A lone tryptophan lies among acidic side chains on the strands of the target, a leucine-rich repeat protein from Leptospira. The binder facing it is an antibody Fv. Nothing here is measured in a lab: every structure and outcome is a computed prediction.

Target: MKIMNLQKIGTLIFLCFLSQLKAEEKGHYQNLTKALKNPTDVQTLDLSNNKLITLPKEIGQLKELEWLSLSKNQLKTLPKEIETLKKLEELFLDDIPVLKSQEKKIQKLLPKAQIDFIEIKK

Starting design: VH: QVQLVQSGAEVKKPGASVKVSCKAFGYPFIYHTLHWVRQAPGQGLEWVGWIRPYDGITNYAQKFQGRVTMTRDTSISTAYMELSRLRSDDTAVYYCARETSKGITIDIWGQGTMVTVSS VL: DIQMTQSPSSVSASVGDRVTIACRASESDNIPLNWYQQRPGKAPQLLIYATDDLASGVPSRFSGSGSGTDFTLTINSLQPEDFATYYCQQSENRKVTFGGGTKLEIK

In silico complex, binder last:
């Protein structure tokens, strides 16, 4: 019987698992609580379809954030602290009619971001 | 290096279809809207449409509605543009290009793909 | 949809000249305007975004200005590498419109 070194096999499986875990957490987050524990690591944050009624002001701590989705939530406003996201390039506010009616106000808070207000039918 | 690499030149007959690919390198593909822009020989730039790779949502210029389909395969960071029912005036270089900021600012362009439609 | 009119369609100039290229939008809106440079046989490159911000690596001899419907690109002290075609661009409702282009040729 060819007995592979069990430590080498275990190490390879563990490194493969870590590689997968790092890829899923490497700058890309889907949970605000986890994002706020590592704010300088957060490049993208997907909070879409989370039944959010409010967005905490702590969003402004994510200084490296380049992409944010808040689509399909129940937000009525955005906190002013969102304006501190100076690196934000894309913001998705799809299917939030209340925020679409505030488009000009929101754009002034984020003057350099491309902001989408797409209403997806059906 | 951040770059967009497109498929090679195509020669087609009128009535055929063409599918051009655009592979992204050096940036997170799904988080940037990708545009297609064409340029007929000796002519200016003409916007064809965009695709959001994150969810596949598209927006096409009215001129191309019904003839263009934009898709992507996020597993290989590649976008596609298919143009059907080709005519001689579809002869152009087709560029893919990455959006970055407000006003649909495009910061990275592919090298272009020449599509020639001749009878 | 916004229509973009560039003028002139071509201009001949010498190295060291000051050149101004105009772009006019059909509608007055608070929409930023971008400029692209395209050298012969090459893909376009971003030159100016947000009306007057230089893209990374763009020399300071380039400047953009404008408001409302009237925008300009100015090249101070033209260099040999500046002989190219220049395009303005705006967007409205997530749709893109380019100007017709201005070809800058060596005299």
């Amino acid at each position: 019987m060819k007995i592979m070194n069990l430590q080498k096999i275990g190490t390879l499986i563990f490194l493969c698992f870590l590689s997968q875990l790092k890829a899923e957490e490497k700058g890309h987050y889907q949970n605000l609580t986890k994002a706020l524990k590592n704010p300088t690591d957060v490049q993208t944050l997907d909070l879409s379809n989370n039944k959010l009624i409010t967005l905490p002001k702590e969003i402004g701590q994510l200084k490296e954030l380049e992409w944010l989705s808040l689509s399909k939530n129940q937000l009525k406003t955005l906190p002013k602290e969102i304006e501190t996201l100076k690196k934000l390039e894309e913001l998705f506010l799809d299917d939030i009619p209340v925020l679409k009616s505030q488009e000009k106000k929101i754009q002034k808070l984020l003057p350099k971001a491309q902001i989408d207000f797409i209403e997806i039918k059906k | 290096q951040v770059q967009l690499v497109q498929s090679g030149a195509e020669v087609k007959k009128p009535g055929a279809s063409v599918k051009v690919s655009c592979k992204a390198f050096g940036y997170p593909f799904i988080y940037h809207t990708l545009h297609w822009v064409r340029q007929a020989p000796g002519q200016g730039l003409e916007w064809v449409g965009w695709i959001r790779p994150y969810d596949g949502i598209t927006n096409y210029a009215q001129k191309f509605q019904g003839r263009v389909t934009m898709t992507r395969d996020t597993s290989i960071s590649t976008a596609y543009m298919e143009l059907s029912r080709l005519r001689s005036d579809d002869t152009a270089v087709y560029y893919c290009a990455r959006e970055t900021s407000k006003g649909i600012t495009i910061d990275i362009w592919g090298q272009g793909t020449m599509v020639t439609v001749s009878s | 949809d916004i229509q973009m009119t560039q003028s002139p369609s071509s201009v001949s100039a010498s190295v060291g000249d000051r050149v101004t290229i105009a772009c006019r939008a059909s509608e007055s809106d608070n929409i930023p305007l971008n400029w692209y440079q395209q050298r012969p046989g090459k893909a376009p490159q971003l030159l100016i975004y947000a009306t007057d911000d230089l893209a990374s690596g763009v020399p300071s001899r380039f400047s953009g200005s404008g408001s409302g419907t009237d925008f300009t690109l100015t090249i101070n002290s033209l260099q040999p590498e500046d002989f190219a075609t220049y395009y303005c661009q705006q967007s409205e409702n997530r749709k893109v419109t380019f100007g017709g282009g201005t070809k800058l040729e060596i005299k």

Numbering is sequential along each chain. Binder residues carry VH or VL, and unprefixed residues belong to the target.

At the start, VH Y31 and VH Y54 rest against that tryptophan, W67. VH R52 pairs with D94 and D116, while the CDR-H3 backbone hydrogen-bonds to K112 and Q114.

## Design 1: CDR-H1 and CDR-H3

Our model estimates that VH Y31I + VH E99N diminishes binding relative to the start. Isoleucine keeps the tyrosine's contacts with T44 and W67 but trades H28 for E66. Asparagine removes a negative charge beside E90, yet only grazes the target. The salt bridge from VL D53 to K112 also disappears. Neither swap can be blamed alone.

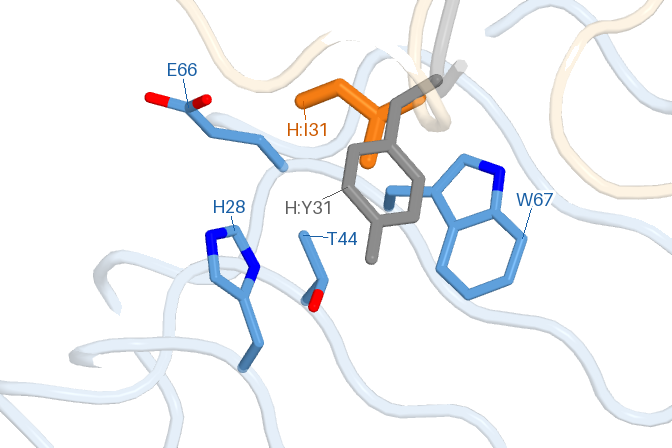
VH Y31I, with the old side chain gray, the new one orange, and target H28, T44, E66 and W67 blue. These views use one predicted model apiece and draw its polar contacts as dashes; only those that persist from model to model count as bonds in the text.

## Design 2: CDR-H3 and CDR-L3

If VH K102L + VL R94H is introduced, binding is predicted to weaken sharply. In the starting design, VH K102 lies against Q107 and K112, and VL R94 forms a salt bridge with D116. The variant cannot be placed reliably, so its contacts are unknown. Losing positive charge against an acidic site may contribute.

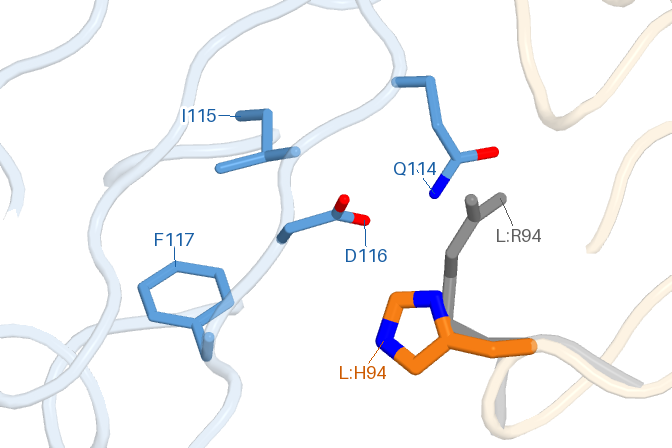
VL R94H laid onto the earlier pose, near Q114, I115, D116 and F117.

## Design 3: CDR-H3

When VH E99Q + VH K102G is applied, predicted binding strengthens. Glutamine removes the like charge beside E90, and VH T33 gains hydrogen bonds to that glutamate. Glycine gives up the lysine's packing but keeps the backbone hydrogen bond with K112. Relief of repulsion is a plausible cause, although the swaps are not tested separately. Both carry forward in the best design so far.

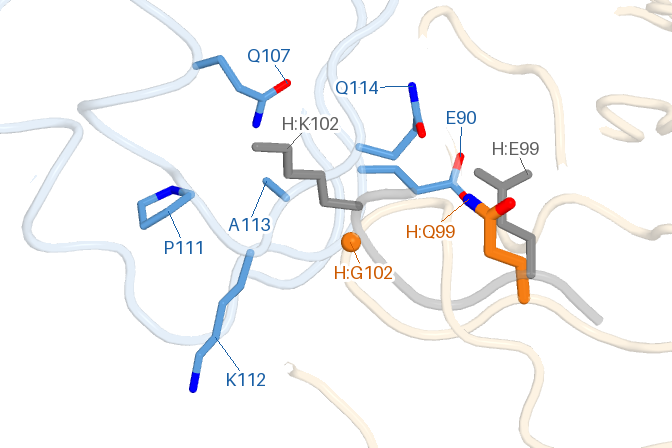
VH E99Q + VH K102G with E90, Q107, K112 and Q114.

## Design 4: CDR-H1

What VH Y31R does to modelled binding is weaken it greatly. Arginine still touches T44 and W67 and adds salt bridges with E66 and E89. However, the H28 contact goes, as do the hydrogen bonds from VH T33 to E90 and from VH T100 to E89. The new charge pairs apparently cannot replace the arrangement that tyrosine supports, and the swap is dropped.

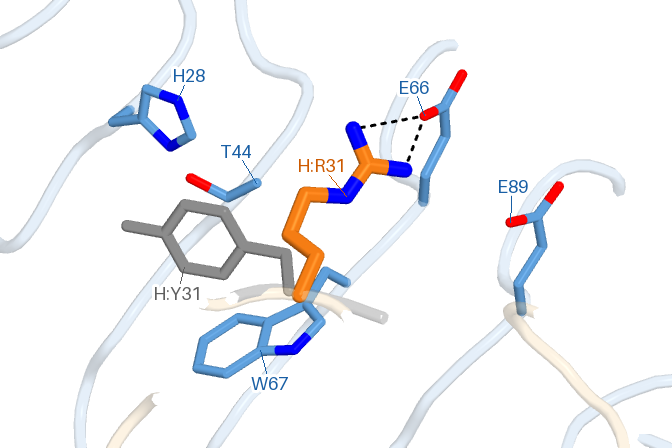
VH Y31R among H28, T44, E66, W67 and E89.

## Design 5: CDR-H2

Our model estimates that VH R52W greatly diminishes binding. The arginine lies against F92 while forming salt bridges with D94 and D116. Tryptophan offers a broad ring but no charge to pair with those aspartates. That is a likely cost, though the variant yields no trustworthy pose to inspect.

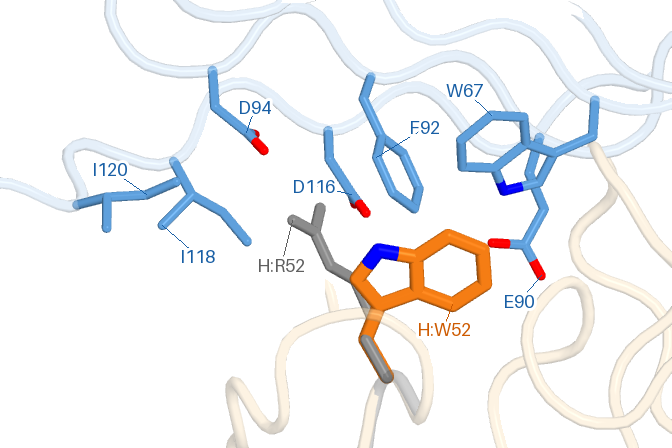
VH R52W laid onto the earlier pose, near F92, D94 and D116.

## Design 6: CDR-H1 and CDR-L3

If VH Y31W + VL R94I is introduced, binding is expected to fall steeply. The first swap enlarges the ring that sits against H28, T44 and W67. The second removes the side chain bonded to Q114 and D116. The new placement is uncertain, and either swap could be responsible.

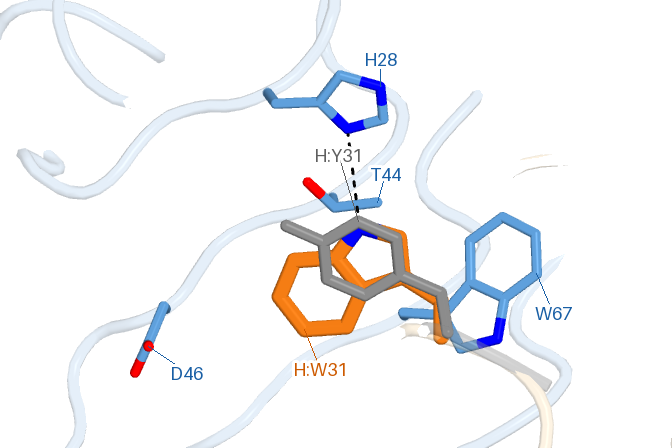
VH Y31W with H28, T44, D46 and W67.

## Design 7: CDR-H3

When VH G103D is applied, the predicted hold on the target weakens. Glycine only brushes Q114 in the best design so far, and aspartate only brushes P111 and Q114, so the contacts do not explain the result. The loop may need glycine's backbone freedom, or may tolerate added negative charge poorly.

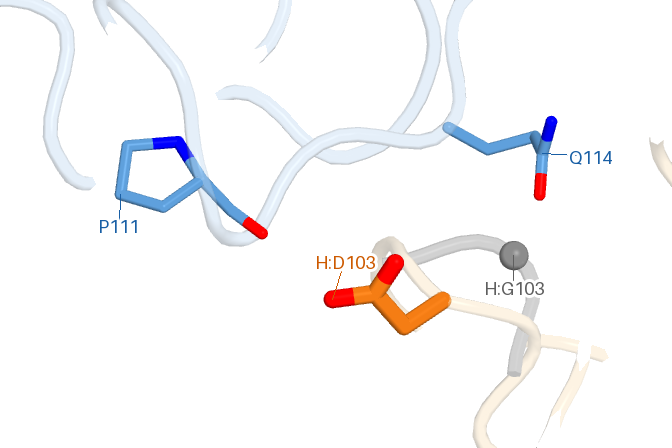
VH G103D near P111 and Q114, with the old binder laid onto the new pose.

## Design 8: CDR-H1

What VH T33Y does to computed binding is weaken it severely. Threonine hydrogen-bonds to E90 with a short side chain, whereas tyrosine holds its hydroxyl at the far end of a bulky ring. No dependable pose emerges, so poor fit remains an inference.

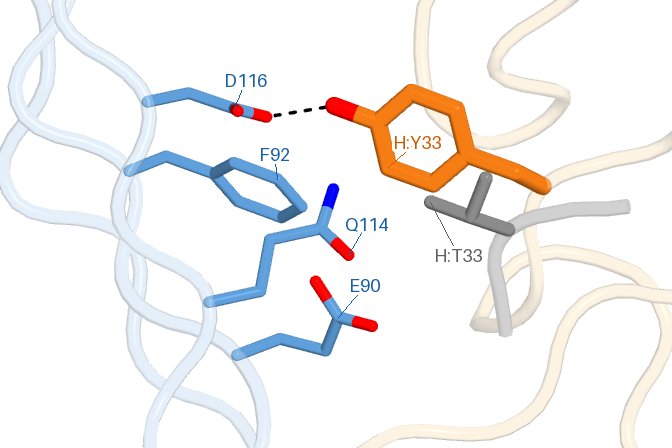
VH T33Y with E90, F92, Q114 and D116.

## Design 9: CDR-H3 and CDR-L1

Our model estimates that VH S101R + VL P32K boosts binding. Like the serine before it, VH R101 only skims E89 and K112, and it now skims Q114 too. VL K32 loses the proline's faint touch on P111 and finds no lasting partner. Direct contacts do not account for the gain, though added positive charge may suit the acidic site. Both swaps join the best design so far.

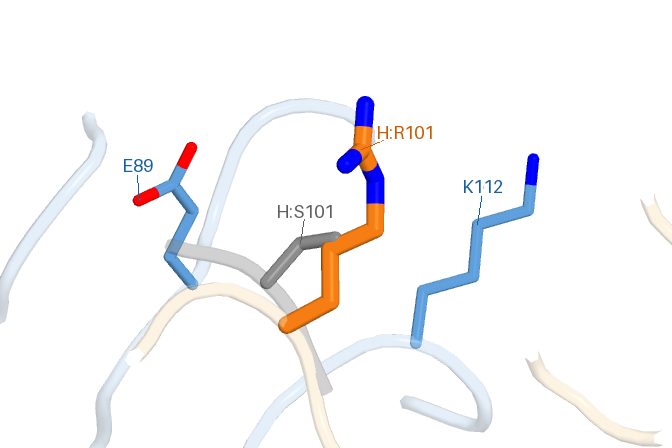
VH S101R near E89 and K112.

## Design 10: CDR-H1 and CDR-H3

If VH Y31I + VH I104M is introduced, binding is predicted to drop sharply. Methionine gains packing and a backbone hydrogen bond at Q114. VH I31, however, misses H28, and VH T33 loses its backbone hydrogen bond to E90. The lost H28 contact echoes designs 1 and 4, casting suspicion on the tyrosine swap without isolating it. Neither swap is kept.

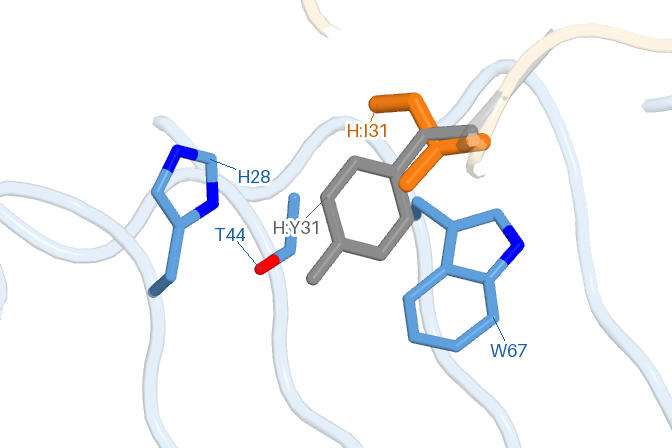
VH Y31I with H28, T44 and W67.

## Design 11: CDR-H3

When VH I104R is applied, binding is expected to strengthen. Where isoleucine hardly meets Q114, arginine packs against it, makes a backbone hydrogen bond to it, and forms a salt bridge with D116. VL R94 gives up its own bridge to D116 and settles against I118.

Hydrogen bonds also appear from VH Q99 to E90 and from VH G103 to Q114, although VH Y54 loses its packing against D46. Arginine seems to seat CDR-H3 more firmly along the strand, and it enters the best design so far.

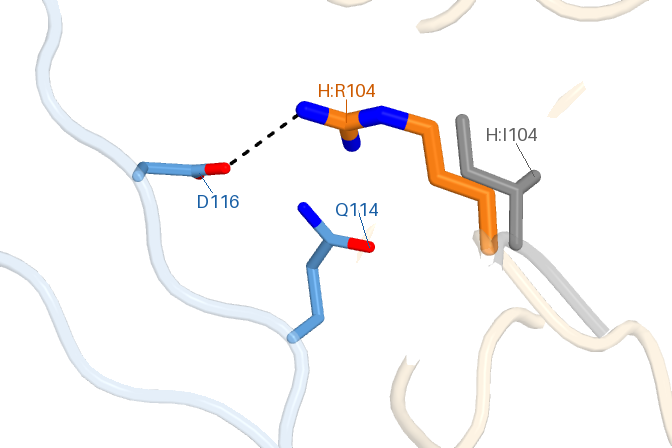
VH I104R with Q114 and D116.

## Design 12: CDR-H2

What VH Y54F does to predicted binding is weaken it drastically. The ring still meets W67, but without the hydroxyl there is no hydrogen bond to D46. The pose shifts: VH R101 reaches E66 and W67, while VH T33 and VH T100 lose their bonds to E90 and E89, respectively. The hydroxyl probably helps align the wider interface.

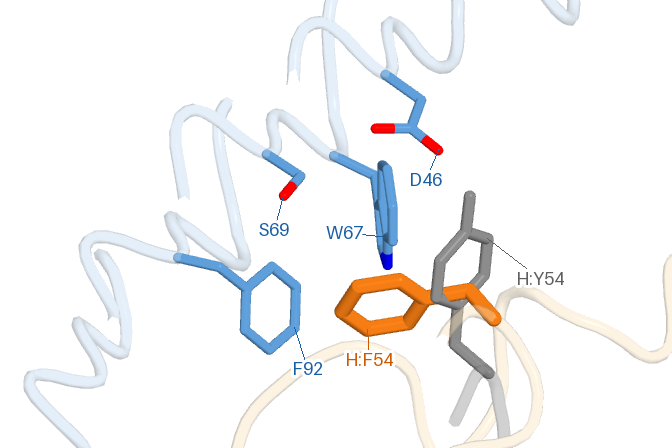
VH Y54F with D46, W67, S69 and F92.

## Design 13: CDR-H3 and CDR-L1

Our model estimates that VH R104I + VL N30D diminishes binding. Restoring isoleucine gives up the arginine's hold on Q114 and D116. VL R94 returns to D116, and VH Q99 loses its bond to E90. VL N30 only grazes K104, and its replacement makes no stable contact. Much of design 11 is undone, which points to the reversion, though the added aspartate may contribute.

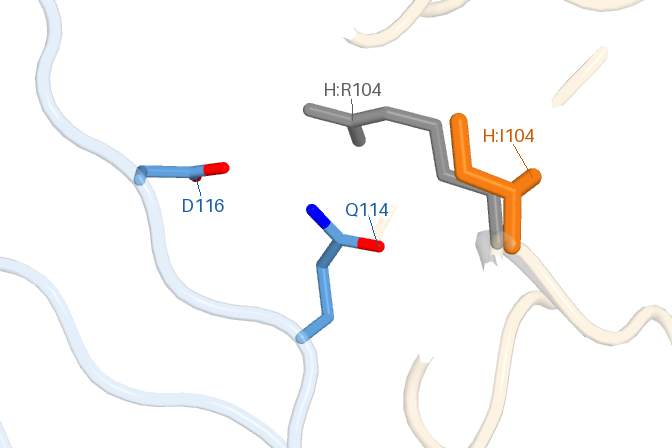
VH R104I with Q114 and D116.

## Design 14: CDR-H2 and CDR-H3

If VH R52Y + VH T100L is introduced, modelled binding weakens greatly. Tyrosine cannot reproduce the arginine's salt bridges with D94 and D116, and leucine has no hydroxyl to offer E89, the threonine's partner. With no reliable pose and both swaps made together, their shares are unknown.

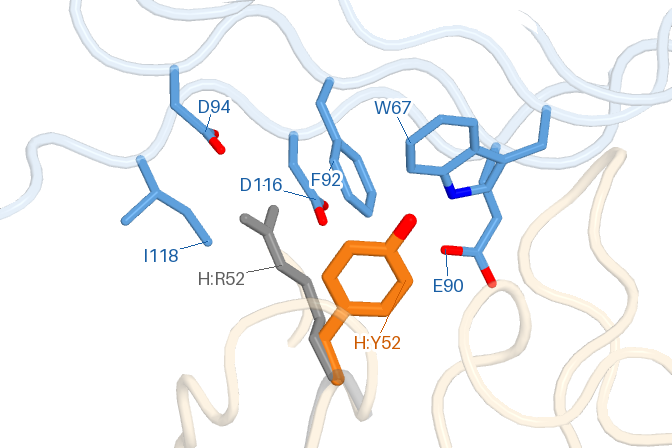
VH R52Y laid onto the earlier pose, near F92, D94 and D116.

## What the target wants

Design 11 is the best overall, with predicted binding far better than the start and a confidently modelled interface. It carries VH E99Q + VH S101R + VH K102G + VH I104R + VL P32K.

Final design: VH: QVQLVQSGAEVKKPGASVKVSCKAFGYPFIYHTLHWVRQAPGQGLEWVGWIRPYDGITNYAQKFQGRVTMTRDTSISTAYMELSRLRSDDTAVYYCARQTRGGRTIDIWGQGTMVTVSS VL: DIQMTQSPSSVSASVGDRVTIACRASESDNIKLNWYQQRPGKAPQLLIYATDDLASGVPSRFSGSGSGTDFTLTINSLQPEDFATYYCQQSENRKVTFGGGTKLEIK

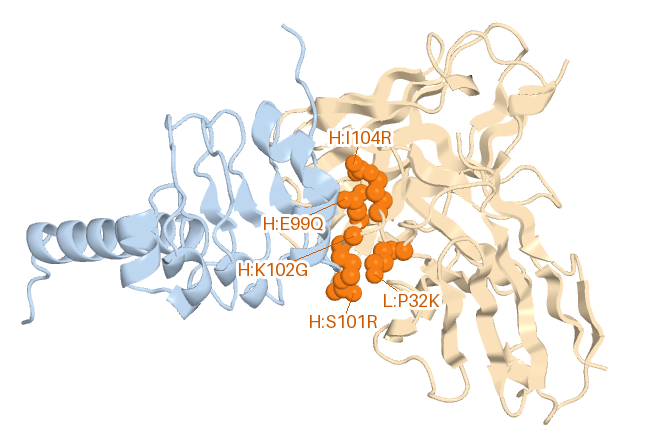
The whole final complex, with the target pale blue, the binder pale orange, and side chains that differ from the start as orange spheres.

The predictions favor tyrosines around W67: VH Y31, whose ring also reaches H28, and VH Y54, whose hydroxyl bonds to D46. They favor arginines facing the aspartates, with VH R52 at D94 and D116, and VH R104 at D116. Beside E89 and E90 they favor neutral hydrogen-bonding residues, namely VH T33, VH Q99 and VH T100. VH G102 and VH G103 meet K112 and Q114 through backbone alone. VH R101 and VL K32 are favored as a pair, without firm contacts.

The predictions argue against a bulky ring at VH T33, aromatic replacements for VH R52, an acid at VH G103, and replacing either tyrosine. Positive charge is favored only in certain places: even with new salt bridges, arginine in place of VH Y31 is predicted to bind far more weakly.